The site on this Rrf2 family transcriptional regulator mixes aromatic and aliphatic side chains with a scattering of acidic ones. A binder has to cover the nonpolar surface without leaving nearby charges and backbone groups short of partners.

Target sequence: MNHLLNISEGCSLAFHGLALIAENAPKRLNVKSVAAELQASEAHLAKVFQRLNKAGIISSVRGPSGGFVLNGPADEVSFLNVYEALEGVIKLNRCPLGKAVCSFNKCIFQGKLTKITRDMYKALDEIKLSDFTAEKN

Starting design, a 66-residue helical minibinder: SFDALERLFRSLGSPEARRLLRRFRRGRQRFRRSRGASGRTRRALRRRYFDAFIEMIRFASADANS

A model of the two together, with the target as the first chain:
């Protein structure tokens, strides 16, 4: 059992919801309108947005023109930030086979898997929300 | 930037890794060229682009376990 990365449907939904929020700023979008646009469950999206809010990625604004806003620039929100808000912090020093210590003195995967893990972590951090949004003039 | 993702996938060396990287590049290019298209068209292209990215990450994670 490997827990290097578990990209859930919730994580994908979070990123698409954030892209819509970012593209529609300064107009605020509520859960209902985002769920309709993404053809997603309102209940599921509400849970996702609650986690994004708890992580400080978005904030809710009350009132008739209320909804959700991004707390910072879209080019400062990485997929890594979103992933860890939904799935938990990535442990870079874990054995991908789930072992704390390999049963032999040398792990046969350590060299290759450590490089893959570092490269994946770096890739997730380099991917920004702004890479998936259109700039508006 | 996608430098780390592209470097990772070039190093995997398998035909599937190369196919996924090409699919990702194509999706990215199409989305970037959709500036000026309808919102519905752009959202569909963004979904394809993001799905290509996610498939790459899932492939790399699964390959690390094989």
């Amino acid at each position: 059992m490997n827990h290097l990365l578990n990209i859930s449907e919730g994580c994908s939904l979070a990123f698409h919801g954030l892209a819509l929020i970012a593209e529609n700023a300064p107009k605020r979008l509520n859960v209902k309108s985002v769920a309709a646009e993404l053809q997603a469950s309102e209940a599921h999206l509400a849970k996702v947005f609650q986690r994004l809010n708890k992580a400080g990625i978005i904030s809710s604004v009350r009132g008739p023109s209320g909804g959700f806003v991004l707390n910072g620039p879209a080019d400062e929100v990485s997929f890594l930030n979103v992933y860890e808000a939904l799935e938990g912090v990535i442990k870079l020093n874990r054995c991908p086979l789930g072992k704390a210590v390999c049963s032999f003195n040398k792990c046969i995967f350590q060299g290759k898997l450590t490089k893959i893990t570092r490269d994946m972590y770096k890739a997730l951090d380099e991917i920004k929300l702004s890479d998936f949004t259109a700039e508006k003039n | 930037s996608f430098d780390a993702l592209e470097r990772l996938f070039r190093s995997l060396g398998s035909p599937e890794a190369r196919r996924l990287l090409r699919r990702f590049r194509r999706g990215r290019q199409r989305f970037r060229r959709s500036r000026g298209a309808s919102g519905r068209t752009r959202r569909a292209l963004r979904r394809r682009y993001f799905d290509a990215f996610i498939e790459m990450i899932r492939f790399a994670s699964a390959d690390a376990n094989s």

All structures and binding effects described here come from computation, and none is an experimental observation. Every mutation is in the binder, whose third helix supplies most of the interface. Each variant is made from, and compared with, the template, meaning the best design up to that point.

The first variant combines Arg35Glu and Arg47Asn. Arg35, in a loop, grazes target Asn137, while Arg47 in helix 3 brushes target His16 and Leu38. The pair is predicted to be neutral, and the template stays. The replacements are just as peripheral, with Glu35 near target Glu135 and Asn47 near target His16, so there was probably little to lose.

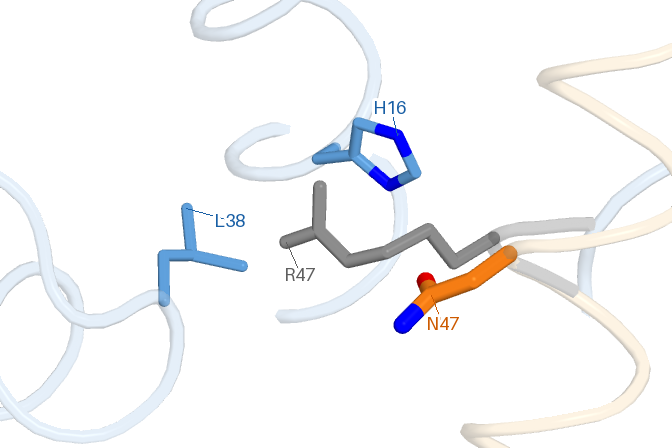
Arg47Asn beside target His16 and Leu38, with the old side chain in gray, the new one in orange and target residues in blue. Here and below, any dashes link polar atoms that lie close in one sampled model; the discussion ignores those that don't recur across predictions.

Arg35Gln comes with Phe50His, which alters a helix 3 ring lying against target Ser12, Phe15, His16, Phe79 and Phe132. Computed binding goes down. His50 hydrogen bonds to target Ser12 but loses target Phe79, while Gln35 stays marginal. A polar ring in such nonpolar surroundings is the likelier cause, though it is not tested alone.

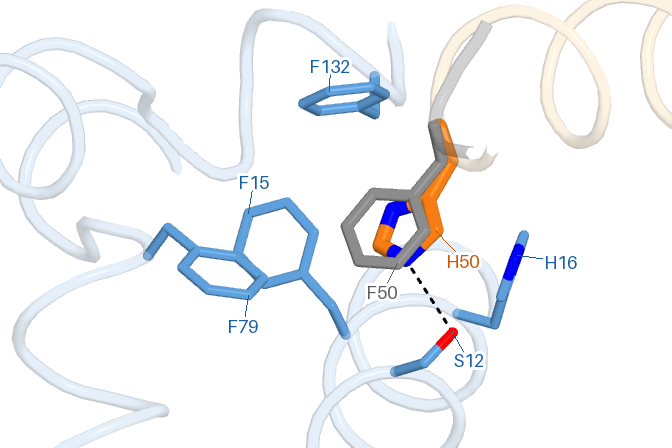
Phe50His among target Ser12, Phe15, His16, Phe79 and Phe132.

Arg46Glu, Arg47Met and Ser61Gly all fall in helix 3. Arg46 forms a salt bridge with target Glu23, rests on target Ala19 and Phe132, and hydrogen bonds to the latter's backbone; the other two residues make only glancing contact. This variant is expected to be a weaker binder. Glu46 gives up those interactions and puts a negative charge beside target Glu23, a plausible explanation, although Met47 and Gly61 may contribute.

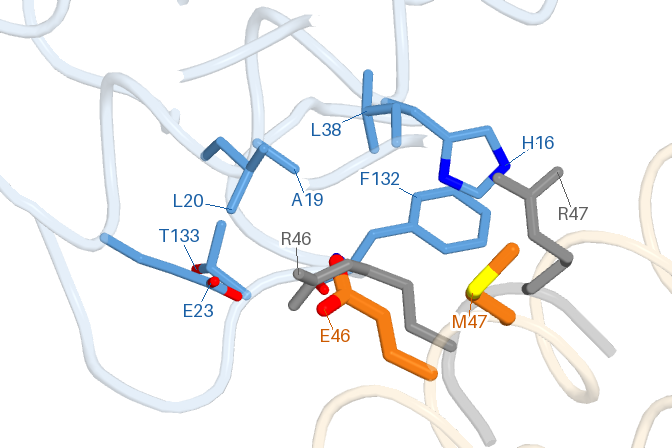
Arg46Glu and Arg47Met, with target His16, Glu23, Leu38 and Phe132.

Ser1His and Arg46Asn change that same arginine and the binder's first residue, whose backbone hydrogen bonds to that of target Glu126. Together they are predicted to be deleterious. Asn46 still reaches target Phe132 and its backbone but has no salt bridge to target Glu23, and His1 only skims target Glu126. Even without a repelling charge, losing the arginine may be costly.

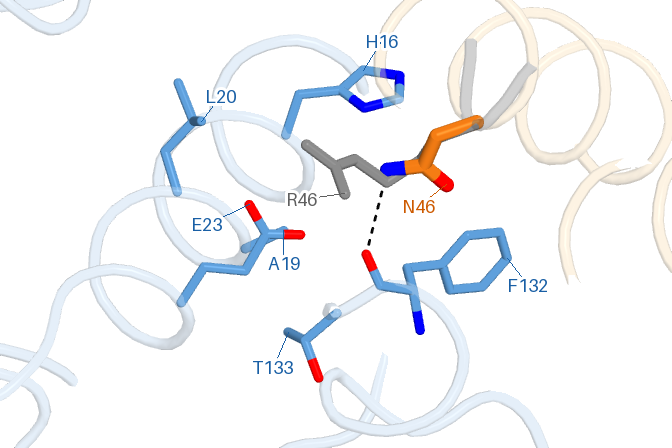
Arg46Asn near target Ala19, Glu23 and Phe132.

Another variant joins Ser1Asn, Phe31Trp and Ala64Gln. Ser1 has its backbone bond to target Glu126, Phe31 in helix 2 leans on target Phe132 and Thr133, and Ala64 is at the fringe near target Leu4, Leu113 and Ile116. Computed binding falls. Yet Trp31 extends to target Ala134, Asn1 adds a hydrogen bond with target Asp131, and Gln64 remains peripheral. The contacts do not explain the decline.

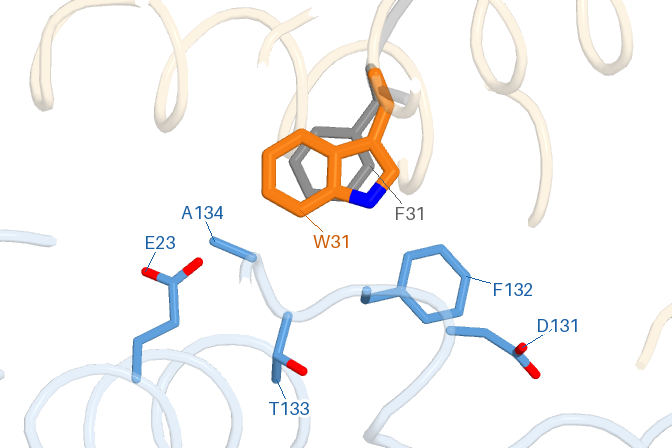
Phe31Trp beside target Phe132, Thr133 and Ala134.

Ala4Pro affects a residue near the start of helix 1 that touches target Lys122 and Ala123 and makes a backbone hydrogen bond to target Glu126. The mutation is predicted to be neutral and is not kept. Proline has no amide hydrogen to donate, but its ring contacts all three target residues. That packing, and the tolerance of a helix's first turn for proline, may compensate.

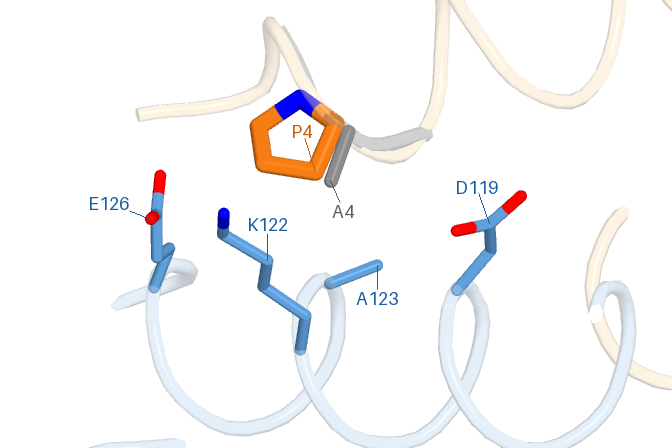
Ala4Pro with target Lys122, Ala123 and Glu126.

Ala60Gly removes a helix 3 methyl group that sits against target Met120. Computed binding goes up, and this variant becomes the template. Gly60 only grazes target Ile116 and Met120, so no new contact accounts for the gain. Removing the methyl may let the helix settle more comfortably, even though glycine usually costs helical stability.

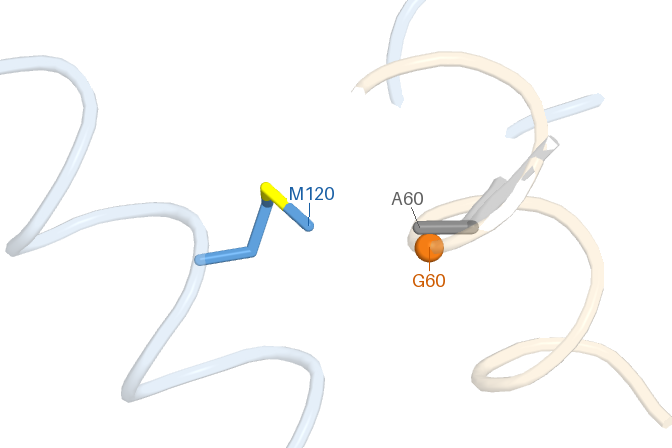
Ala60Gly next to target Met120.

Tyr49Leu replaces a helix 3 ring that lies on target Asp131 and Phe132 and hydrogen bonds to the backbone of the former. Predicted binding is essentially unchanged, so tyrosine stays. Leu49 retains only the contact with target Phe132, which suggests that nonpolar cover matters more here than the hydrogen bond.

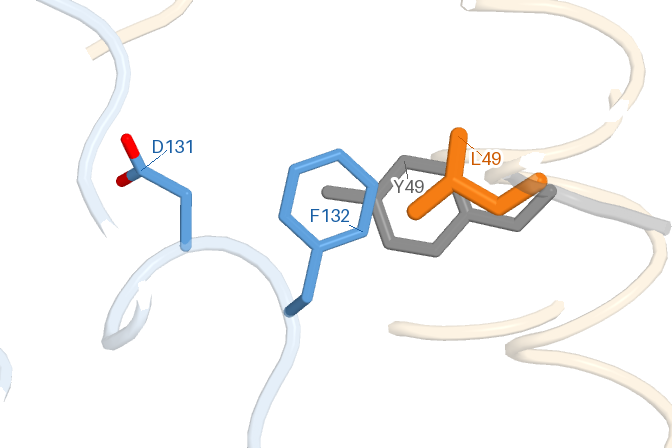
Tyr49Leu beside target Asp131 and Phe132.

Phe2Ala, Arg46His and Phe50Glu are made together. Phe2 covers target Ile127, Asp131 and Phe132, Arg46 pairs with target Glu23, and Phe50 occupies the aromatic patch around target Phe15. The variant is expected to be a far weaker binder. No reliable bound arrangement emerges, so new contacts cannot be described. Removing two rings, weakening a charge pair and forcing a carboxylate toward nonpolar surface could each contribute.

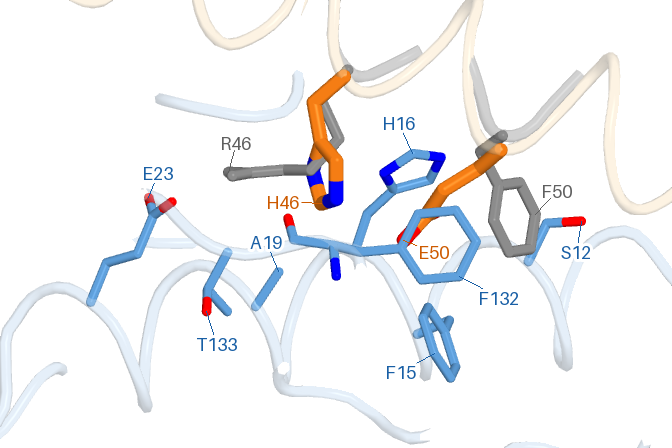
Phe50Glu and Arg46His, laid onto the template's pose, with target Phe15, His16, Glu23 and Phe132.

Phe50Leu, Phe53Thr and Phe59Leu replace three rings in helix 3. Phe50 sits in the aromatic patch, Phe53 meets target Phe79, Ile127 and Phe132, and Phe59 has no lasting target contact. The combination is predicted to be beneficial, and all three enter the template. Leu50 keeps target Phe15, His16, Phe79 and Phe132, Thr53 touches only target Phe132, and Leu59 remains off the interface. Smaller side chains may fit the patch better, but this variant cannot apportion the credit.

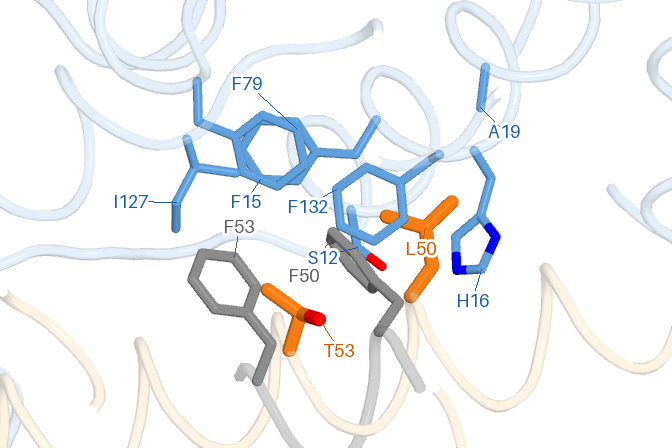
Phe50Leu and Phe53Thr among target Phe15, His16, Phe79, Ile127 and Phe132.

Arg42Met, Tyr49Phe and Arg58Asn each alter a polar contact of helix 3. Arg42 now pairs with target Glu23, Tyr49 bonds to the backbone of target Asp131, and Arg58 has hydrogen bonds to target His3 and Ile7. Computed binding drops. Met42 shifts to target Ala134, Phe49 keeps target Phe132 alone, and Asn58 holds target Ile7 but not His3. The polar losses may add up, though the earlier tolerance of leucine makes position 49 a less likely cause.

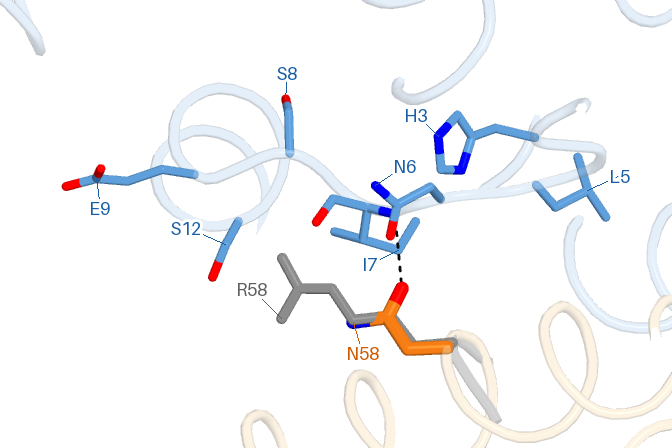
Arg58Asn near target His3, Ile7 and Ser8.

Leu8Ile and Arg43Lys are conservative mutations. Leu8 in helix 1 lightly touches target Asp119 and Met120, while Arg43 in helix 3 lies on target Leu20 and forms a salt bridge with target Glu37. Their joint effect is predicted to be neutral, and neither is kept. Ile8 sits more firmly on the same partners, and Lys43 loses target Leu20 but preserves the salt bridge. Either cation seems adequate.

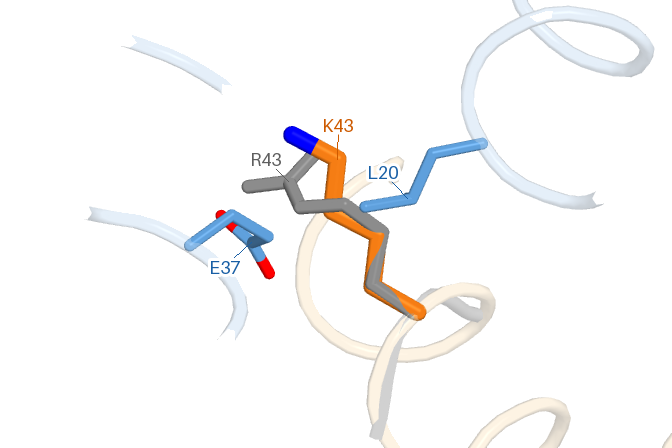
Arg43Lys with target Leu20 and Glu37.

Leu50Phe restores the original ring where leucine contacts target Phe15, His16, Phe79 and Phe132. Computed binding goes down sharply. Phe50 keeps all those partners and adds target Ser12, while binder Arg47 loses a hydrogen bond to the backbone of target Leu38. The larger ring may disturb the seating of the helix. This single mutation shows that leucine is strongly favored here, at least alongside Thr53 and Leu59, and that touching more residues need not mean fitting better.

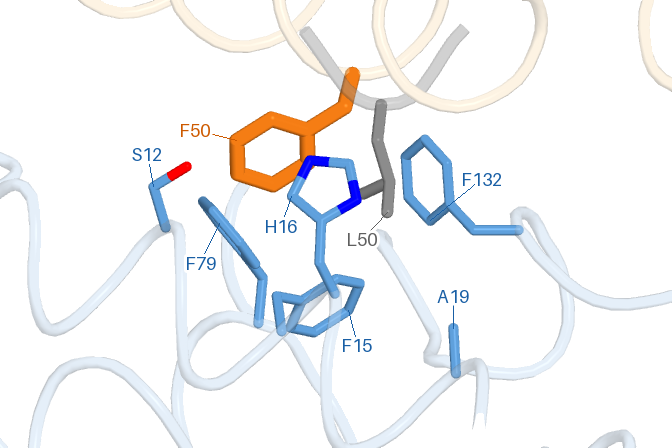
Leu50Phe among target Ser12, Phe15, His16, Phe79 and Phe132.

Leu5Ala is paired with Ala64Arg. Binder Leu5, in helix 1, rests on target Ala123, and Ala64 just reaches target Lys112. A weaker binder is expected. Ala5 still meets target Ala123, but the neighboring Ala4 lets go of it and Ser1 loses its bonds to target Glu126, while Arg64 grazes target Lys112 and Ile116. A loosened N-terminus or an arginine placed near a lysine could be responsible.

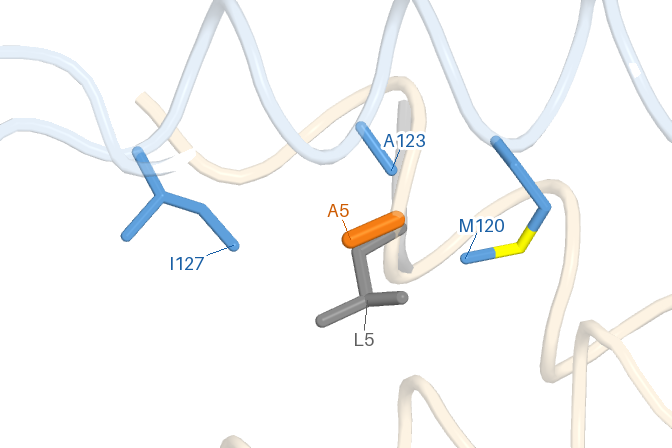
Leu5Ala near target Met120, Ala123 and Ile127.

Asp3Asn removes a helix 1 negative charge that lies at the edge of target Glu126. Computed binding holds steady, and the template is retained. Asn3 makes a backbone hydrogen bond to that glutamate, while binder Arg58 and Ser61 lose backbone bonds at the target's N-terminus. Any local benefit appears small or offset.

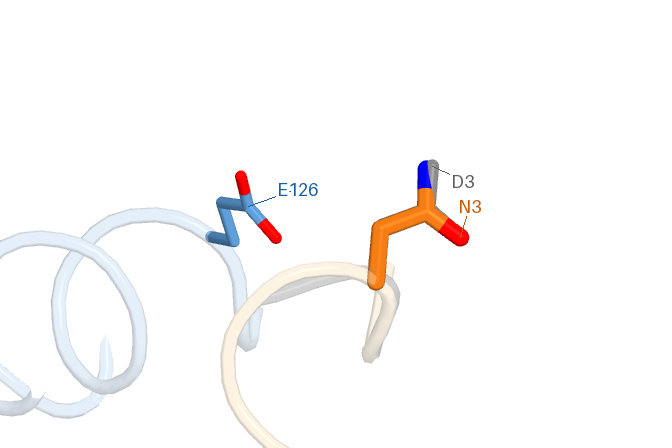
Asp3Asn beside target Glu126.

Ser1Lys and Leu8Lys add positive charges in place of the serine bonded to target Glu126 and the leucine near target Asp119 and Met120. The pair is predicted to be deleterious. Lys8 does form a salt bridge with target Asp119, but Lys1 loses the serine's hydrogen bonds. An exposed ion pair may be too little compensation for that loss or for placing a charge near methionine.

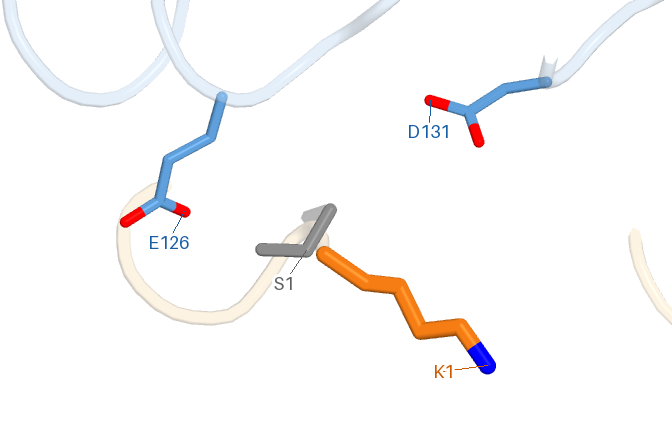
Ser1Lys with target Glu126 and Asp131.

Ile57Leu and Ser61Ala lie a turn apart in helix 3. Ile57 nestles among target Ile7, Phe79, Met120 and Leu124, while Ser61 touches target Leu5 and hydrogen bonds to the backbone there and at target Leu4. This variant is expected to be a stronger binder and becomes the template. Leu57 keeps the same partners, Ala61 rests on target Leu5 without the hydrogen bonds, and binder Ala64 and Asn65 now pack against target Ile116 and Leu4, respectively. Both new residues favor a helix more than the old ones, which may help along with better fit.

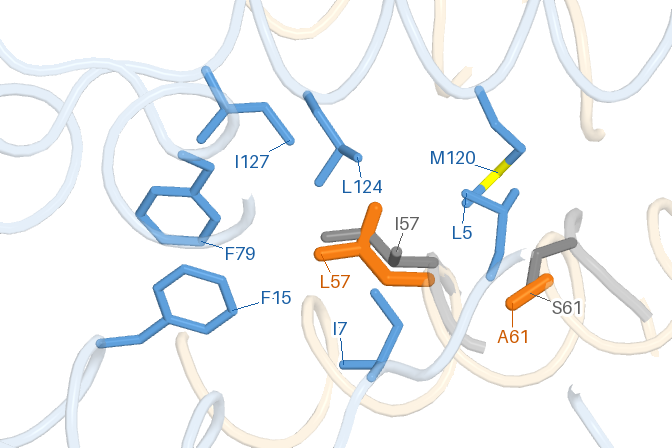
Ile57Leu and Ser61Ala among target Leu5, Ile7, Phe79, Met120 and Leu124.

Arg35Leu and Arg42Ala remove a loop arginine with no persistent contact and a helix 3 arginine paired with target Glu23. The result is predicted to be neutral, so neither is adopted. Leu35 finds target Ala134, and Ala42 leaves the interface. The lost salt bridge may be dispensable because binder Arg46 also serves target Glu23, or the new packing may offset it.

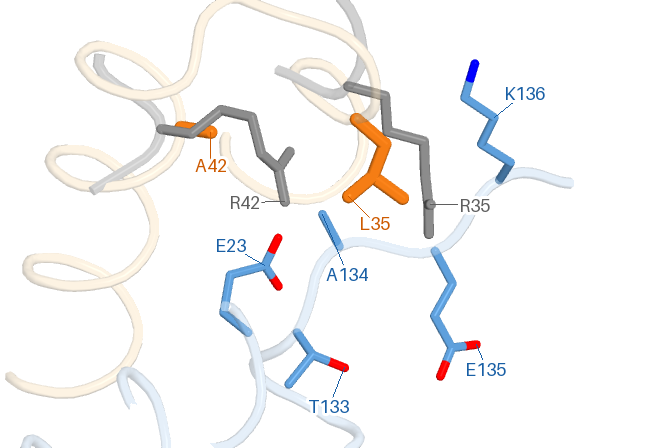
Arg35Leu and Arg42Ala near target Glu23, Ala134 and Glu135.

The best design overall carries Phe50Leu, Phe53Thr, Ile57Leu, Phe59Leu, Ala60Gly and Ser61Ala. It is predicted to be a far stronger binder than the start, with a confidently modelled interface.

Final design: SFDALERLFRSLGSPEARRLLRRFRRGRQRFRRSRGASGRTRRALRRRYLDATIEMLRLGAADANS

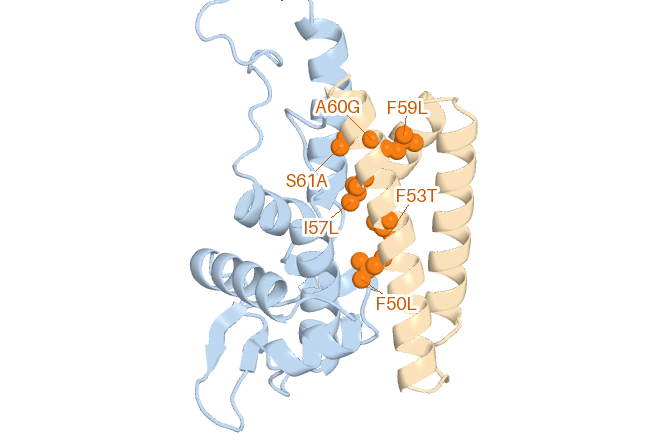
The whole final complex, with the target in pale blue, the binder in pale orange and side chains that differ from the start as orange spheres.

The predictions favor a helix that meets this target's nonpolar surface with moderately sized side chains. The clearest preference is for leucine over phenylalanine at binder position 50, facing target Phe15, His16, Phe79 and Phe132; variants with histidine or glutamate there fare poorly. Glycine is favored over alanine at position 60, beside target Met120. Leu57, against target Ile7, Phe79, Met120 and Leu124, and the compact Thr53 and Ala61 are supported only in combination with other mutations.

Around that core, the predictions favor keeping Arg46 opposite target Glu23 and a cation at position 43 opposite target Glu37. Position 49 seems to need mainly nonpolar contact with target Phe132. Ser1, Phe2, Leu5, Phe31 and Arg58 are sensible to retain in the binder, although none is tested alone, while positions 3, 4 and 35 appear permissive. The changes to avoid are added bulk or polarity at position 50, an acid facing target Glu23, and any trade that gives up a well-fitted side chain merely to gain an exposed salt bridge or extra contact.